Side-chain changes in a minibinder against YigI

A lysine on a short loop between two strands marks this site on YigI, a bacterial medium/long-chain acyl-CoA thioesterase. The neighbouring strands carry both nonpolar and charged side chains, and the binder is a helical protein of 88 residues. All structures and binding outcomes here come from a model, and none is measured.

Target sequence: MNHSRCNAVERAMHSFHPQTPDWEPRVRASFARQGLMQALHAVIEHLKPGEVAITMPADPTYSQQHGYIHGGAIASILDSACGYAALTLMPVGREVLTVEFKVNFLSPARGQRFLAVGRVVRAGKTVTVCAGEAFTVDGDRRVPIALMQATMMAVPEMPERAAH

Starting binder: GRPVDEEELRIAVRAFSKKYESIAPESLSFFADLFAESLGDFVGDEVIEDPENAAEARALLRAFAADESGDREERLYERALAWAREHS

Computed backbone of the complex, before any changes:
Amino acid sequence: MNHSRCNAVERAMHSFHPQTPDWEPRVRASFARQGLMQALHAVIEHLKPGEVAITMPADPTYSQQHGYIHGGAIASILDSACGYAALTLMPVGREVLTVEFKVNFLSPARGQRFLAVGRVVRAGKTVTVCAGEAFTVDGDRRVPIALMQATMMAVPEMPERAAH
Amino acid sequence: GRPVDEEELRIAVRAFSKKYESIAPESLSFFADLFAESLGDFVGDEVIEDPENAAEARALLRAFAADESGDREERLYERALAWAREHS
């Protein structure tokens, strides 16, 4: 029996509850201000407590020298998806910082549209662990291209902290 | 009291240990406050609301910051676990 699959099913059955009724507009406003997501032409595909999906198109400006989408761009939408998934569960006045992530690239990023889904695995007051999956999207097909595990930290929204 | 979730505490300690490597020194006081607040997940927020307990929790991170050894993350975990067990 695959214990990893049993654990994932059990976590998917846990309900996450946002700490503020304004969680969705808050996430959308933060996403709209993120310059990197703008540069990647990324949009939120769906958003719910503890889960965020972000899509981006292919574009030559973030391809690598052989025409595939650069792994850094894929990692960027994965990082944002995990971070915003964590933010959906944080109280007002907090922002998310990435502590660390590990990404494993499974296949070259080929195609015209890419998807990153970030999910909270374990939520704490200050530390949140997330898992991410990235795909090439071709019609109804999703071809896995990367996996991410990320650790996020809730910090107060302060201009001096953000300036560093 | 409640049993301390050791795996969750280890995850939290690792997160603080890793983030510490990138903070400015003048941010240590703020970072210690965050660490103390996070221990509320393990002992209860009422415990951390006590100023003496909060000071002890902040001191754990300050000791970590002053520790130049290669195993300071593990020491922070051991000390945080012992502290949490005393207060939970």
């Amino acid at each position: 029996m695959n214990h990893s699959r049993c654990n994932a099913v059990e976590r998917a059955m846990h309900s996450f509850h946002p700490q503020t009724p304004d969680w969705e507009p808050r996430v959308r406003a933060s996403f709209a201000r993120q310059g990197l997501m703008q540069a990647l032409h990324a949009v939120i595909e769906h958003l719910k407590p503890g889960e965020v999906a972000i899509t981006m198109p292919a574009d030559p400006t973030y391809s690598q020298q052989h025409g595939y989408i650069h792994g850094g761009a894929i990692a960027s939408i994965l990082d944002s998806a995990c971070g915003y998934a964590a933010l959906t569960l944080m109280p007002v006045g907090r922002e998310v910082l990435t502590v660390e992530f590990k990404v494993n690239f499974l296949s070259p990023a080929r195609g015209q549209r890419f998807l990153a889904v970030g999910r909270v695995v374990r939520a704490g007051k200050t530390v949140t662990v997330c898992a991410g999956e990235a795909f090439t999207v071709d019609g109804d097909r999703r071809v896995p291209i990367a996996l991410m595990q990320a650790t996020m930290m809730a910090v107060p929204e302060m201009p001096e902290r953000a300036a560093h | 009291g409640r049993p301390v979730d050791e795996e969750e505490l280890r995850i939290a300690v690792r997160a603080f240990s890793k983030k510490y490597e990138s903070i400015a020194p003048e941010s240590l006081s703020f970072f210690a406050d965050l660490f103390a607040e996070s221990l509320g997940d393990f002992v209860g927020d009422e415990v951390i609301e006590d100023p003496e307990n909060a000071a002890e929790a902040r001191a754990l991170l300050r000791a970590f910051a002053a520790d130049e050894s290669g195993d300071r993350e593990e020491r922070l975990y051991e000390r945080a676990l012992a502290w949490a067990r005393e207060h939970s």

Each mutant is compared with its parent, the best design up to that point.

What follows from histidine in place of the binder's Arg14, together with arginine in place of Ala24? Arg14, on helix 1, forms a salt bridge with target Glu100, while Ala24 sits in a loop with no lasting target contact.

Prediction: The mutant scores about level with the parent, which is retained. His14 hydrogen-bonds to target Glu100, perhaps standing in for the salt bridge. Arg24 only grazes target His164, and binder Leu34 settles against target Val155.

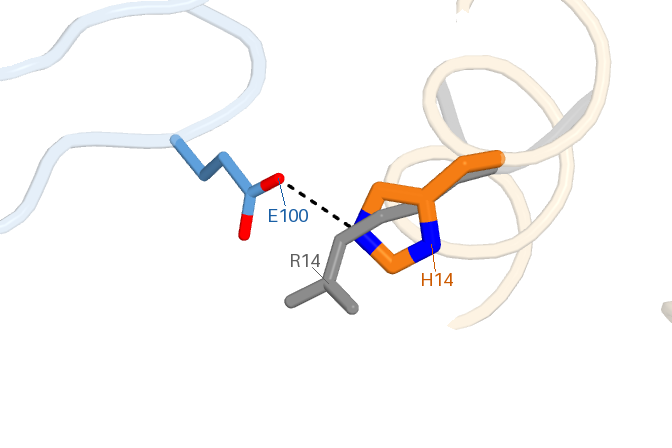
Histidine (orange) in place of Arg14 (gray), with target Glu100 (blue). Each close-up shows one of several predicted models, with close polar atoms joined by dashes; only those that persist from model to model count as bonds in the text.

How does valine in place of Leu34 fare? This helix 2 leucine lightly brushes the target's Arg94, Thr126, Ala154, Val155 and Pro156.

Prediction: It comes out behind, with no reliably placed complex. Valine is shorter and less suited to helices, so it may fill this space poorly or unsettle helix 2.

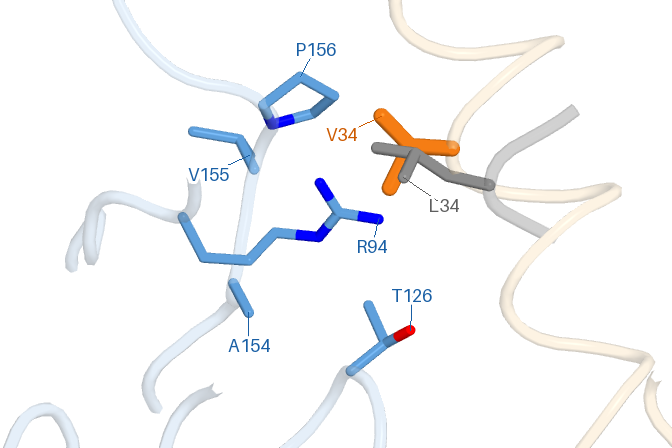
Valine in place of Leu34, with target Arg94, Thr126, Val155 and Pro156.

What if valine in place of Leu34 comes with glutamate in place of Ala32, a helix 2 residue that keeps no contact with the target?

Prediction: The pair scores below the parent, and its docking is uncertain. The valine is unfavorable alone and could explain this, leaving the glutamate's effect unknown.

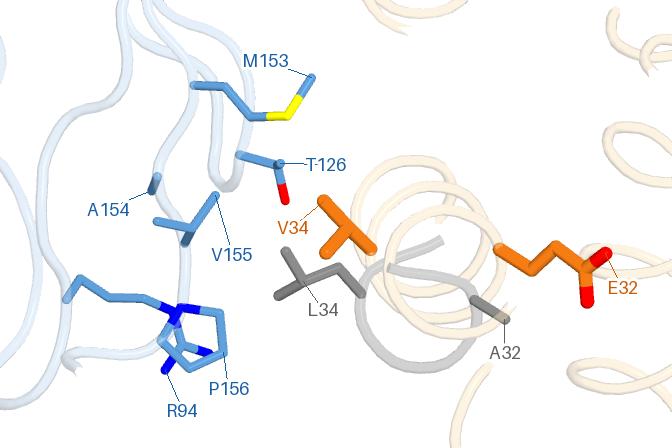
Valine in place of Leu34 and glutamate in place of Ala32, with target Thr126, Met153 and Val155.

Binder Glu37, on helix 2, forms a salt bridge with target Arg94 and rests against target Lys125. What does tryptophan in place of Glu37 do?

Prediction: This mutant is inferior by the score, and no dependable arrangement emerges. A neutral, bulky ring cannot pair with arginine as a carboxylate does, which probably matters beside these basic residues.

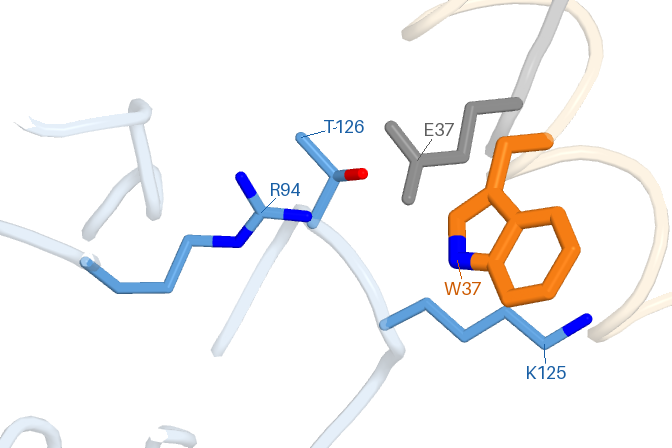
Tryptophan in place of Glu37, with target Arg94, Lys125 and Thr126.

The methyl group of binder Ala15, on helix 1, lies against the target's Val99 and Val127. How does tryptophan in place of Ala15 compare?

Prediction: It scores below the parent and cannot be positioned with confidence. Although the surface is nonpolar, the helix seems to lie too close to the strands to admit a large ring.

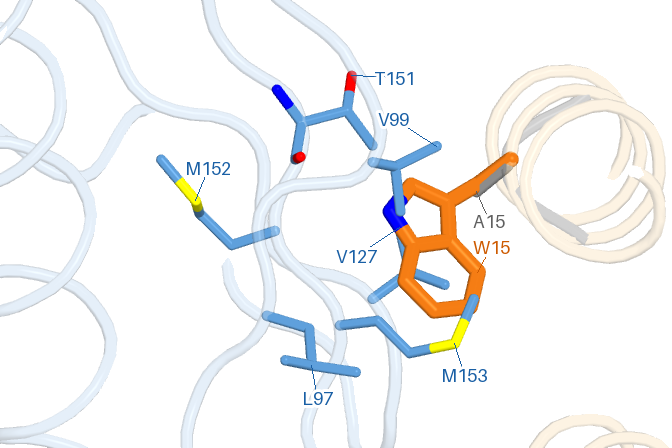
Tryptophan in place of Ala15, overlaid on the parent's pose, with target Val99, Val127 and Met153.

And what about lysine in place of Ala15, facing the same target valines?

Prediction: Lysine also comes out behind, with no trustworthy binding geometry. Its length may crowd the interface, and burying its charge among valines would be costly.

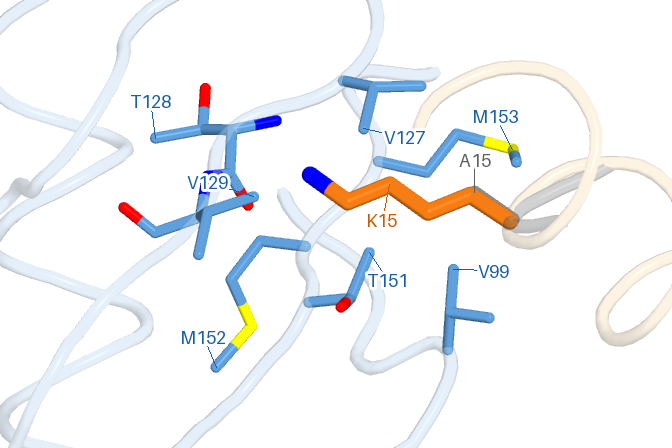
Lysine in place of Ala15, overlaid on the parent's pose, with target Val99, Val127 and Thr151.

Next along helix 1, Phe16 touches the target's Thr126 and Met153. What is the effect of tryptophan in place of Phe16?

Prediction: The mutant is inferior by the score, and its contacts are unresolved. Both residues are aromatic, so the likely difficulty is the size or shape of the double ring.

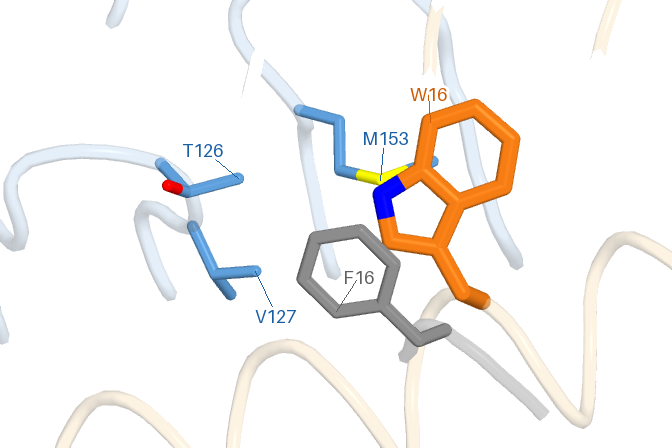
Tryptophan in place of Phe16, with target Thr126, Val127 and Met153.

Gly40, on the binder's helix 2, has no persistent partner on the target. What happens with tryptophan in place of Gly40?

Prediction: It comes out behind, without a convincing docked structure. The glycine has no contact to lose, so the contacts do not explain this result.

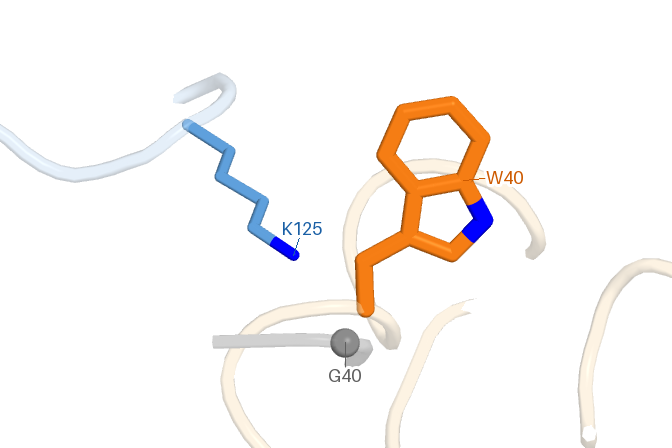
Tryptophan in place of Gly40, with target Lys125.

How does the binder respond to glutamine in place of Lys18 and glutamate in place of Asp45? Lys18, on helix 1, lies against target Glu100, and Asp45, on helix 3, forms a salt bridge with target Lys125.

Prediction: The mutant scores below the parent, and its placement is unclear. Glutamine removes a positive charge near an acid, while glutamate lengthens one partner in a salt bridge. Either or both could be responsible.

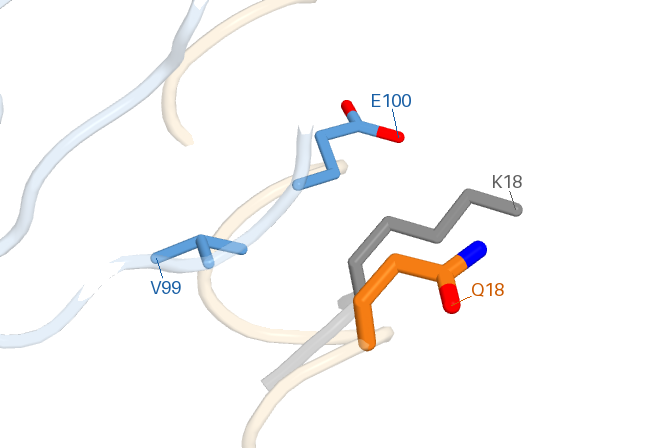
Glutamine in place of Lys18, with target Val99 and Glu100.

Binder Phe30, on helix 2, leans on the target's Pro156 and Arg161. What comes of tryptophan in place of Phe30?

Prediction: It comes out far ahead and becomes the parent. Trp30 keeps those partners and also reaches target Val155 and Met158, suggesting that the broader ring covers more nonpolar surface. Target Thr126 also changes partners, leaving binder Phe16 while gaining contact with binder Glu37 and a hydrogen bond from binder Ser38.

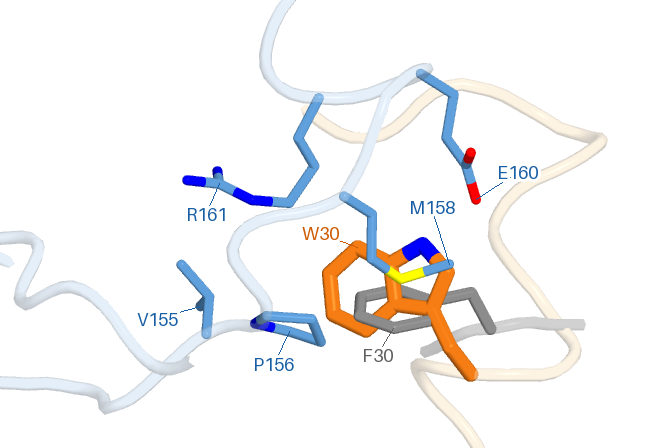
Tryptophan in place of Phe30, with target Val155, Pro156, Met158 and Arg161.

In this parent, binder Phe16 sits against the target's Val127 and Met153. How does valine in place of Phe16 perform?

Prediction: It scores far below the parent, with no well-defined complex. Valine probably leaves a gap where the ring lies. Since tryptophan is also unfavorable here, the position appears to suit something of phenylalanine's size and shape.

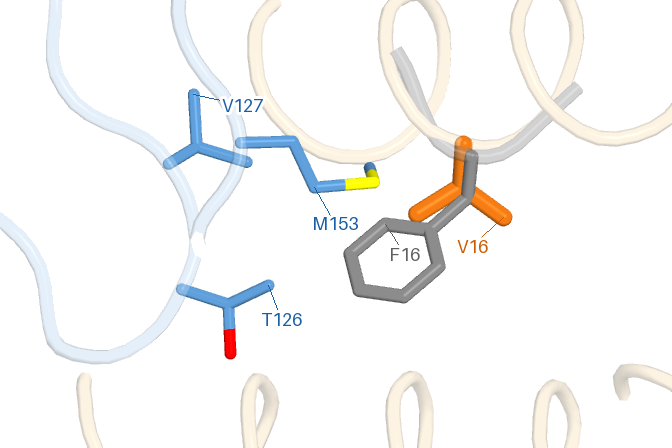
Valine in place of Phe16, with target Thr126, Val127 and Met153.

What results from asparagine in place of Arg14, the binder's salt-bridge partner for target Glu100?

Prediction: The mutant is far inferior by the score, and the model cannot dock it reliably. Short, neutral asparagine may be unable to hold that glutamate, and no second mutation is present to compensate.

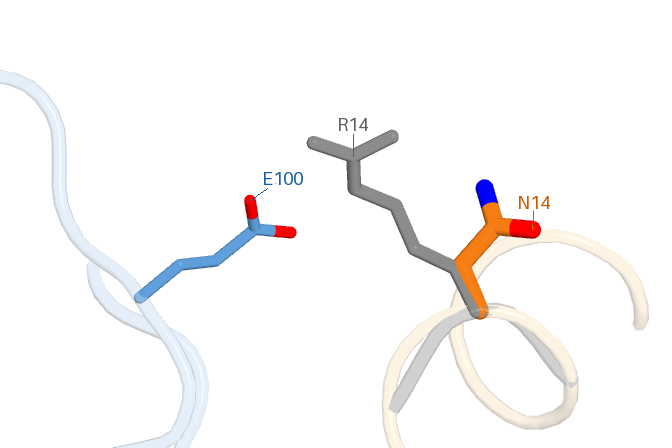
Asparagine in place of Arg14, overlaid on the parent's pose, with target Glu100.

Where do serine in place of Ala15 and tryptophan in place of Phe16 leave the design? The alanine meets target Val99 and Val127, and the phenylalanine meets target Val127 and Met153.

Prediction: It comes out far behind, with its binding mode unsettled. Trp16 is unfavorable alone in the earlier parent. A hydroxyl among valines may add to the cost, but serine's share is not isolated.

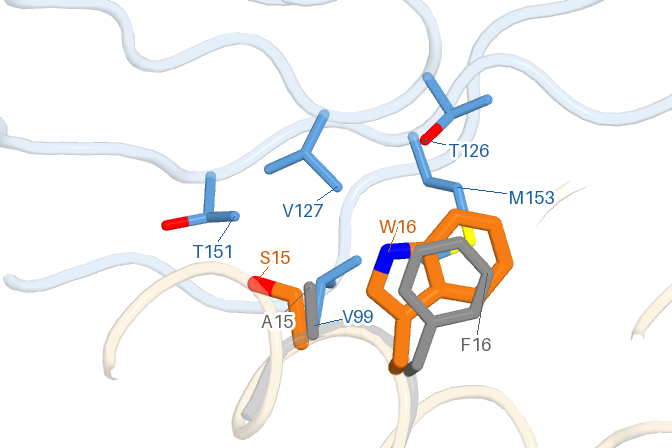
Serine in place of Ala15 and tryptophan in place of Phe16, overlaid on the parent's pose, with target Val99, Val127 and Met153.

What about glycine in place of Arg14 with glutamate in place of Ser38? Arg14 pairs with target Glu100, while Ser38, on helix 2, touches and hydrogen-bonds to target Thr126.

Prediction: The mutant scores roughly even with the parent, and neither mutation is carried forward. Gly14 has no stable contact. Glu38 hydrogen-bonds to the backbone of target Lys125, Thr126 and Val127 and to the Thr126 side chain, and it rests on Val127. Binder Lys19 gains contact with target Leu97 and Val99, while binder Asp41 loses target Gly124. The new interactions may offset the missing salt bridge, though neither mutation is tested alone.

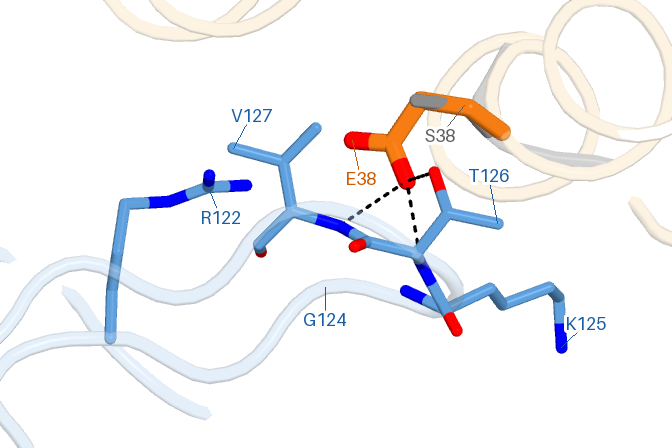
Glutamate in place of Ser38, with target Lys125, Thr126 and Val127.

Binder Glu8, on helix 1, lies along target Arg122 and forms a salt bridge with it. How does phenylalanine in place of Glu8 fare?

Prediction: It scores far above the parent and replaces it. Phe8 lies against the target's Arg122 and Gly124. A flat ring plausibly fits well against arginine and in the room beside glycine, while binder Asp5, in a loop, can still supply a salt bridge to that arginine.

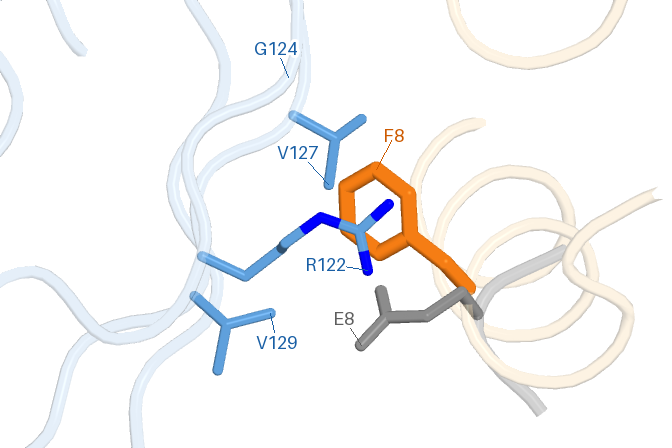
Phenylalanine in place of Glu8, with target Arg122, Gly124, Val127 and Val129.

What is the outcome of threonine in place of Ala12 and methionine in place of Lys19? Both are on helix 1, where Ala12 just skims target Val127 and Lys19 touches target Met153.

Prediction: The mutant is superior by the score, and both mutations are kept. Thr12 still only skims target Val127, whereas Met19 nestles against target Leu97, Val99 and Met153. An uncharged, flexible chain likely suits that nonpolar patch, although the gain belongs to the pair and cannot be assigned to methionine alone.

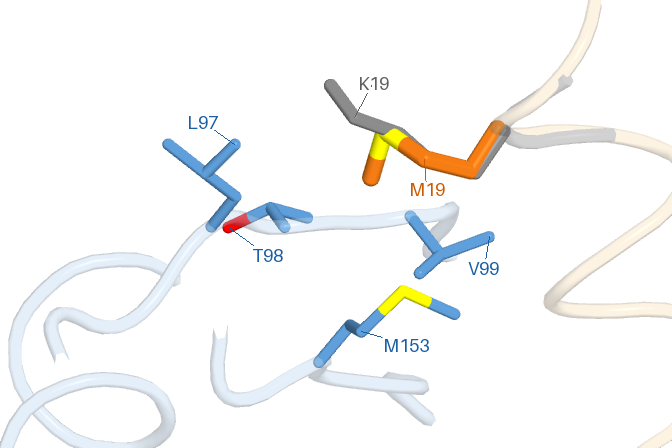
Methionine in place of Lys19, with target Leu97, Val99 and Met153.

This last mutant is the best design overall, differing from the start by Phe8, Thr12, Met19 and Trp30. It comes out far ahead of the start in the prediction, and its interface is modelled with confidence.

Final binder: GRPVDEEFLRITVRAFSKMYESIAPESLSWFADLFAESLGDFVGDEVIEDPENAAEARALLRAFAADESGDREERLYERALAWAREHS

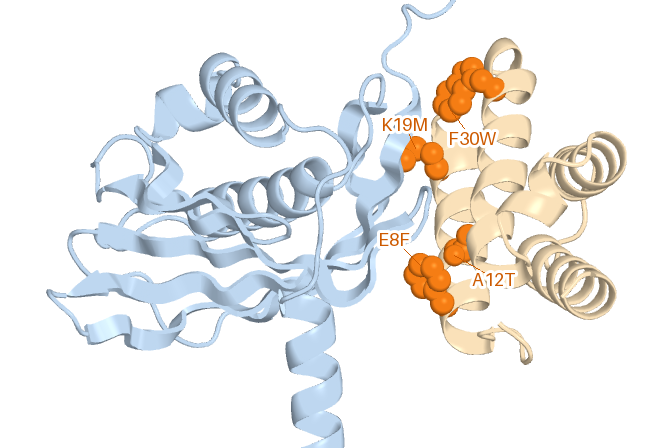
The final complex, with the target pale blue, the binder pale orange and the side chains that differ from the start as orange spheres.

Against this target, the predictions favor nonpolar side chains of well-matched size over the strands. On binder helix 1, that means small Ala15 against target Val99 and Val127, Phe16 against target Val127 and Met153, and Ile11 against target Val129. Met19, introduced together with Thr12, covers the patch around target Leu97. The clearest predicted gains come from aromatic rings, with Phe8 beside target Arg122 and Gly124 and Trp30 over target Val155 and Pro156. Binder Leu34 fills in against target Thr126, Met153 and Val155.

Around these residues, the favored design matches the target's charges. Binder Asp5 pairs with target Arg122, binder Arg14 and Lys18 face target Glu100, and binder Glu37 pairs with target Arg94. The target's loop lysine, Lys125, takes a salt bridge from binder Asp45 and a hydrogen bond to its backbone from binder Asp41.

In the binder, the predictions disfavor tryptophan or lysine at position 15, tryptophan or valine at 16, valine at 34, tryptophan at 37 or 40, and glutamine at 18 combined with glutamate at 45. They also suggest keeping a partner for target Glu100 at position 14 unless other contacts make up for its loss.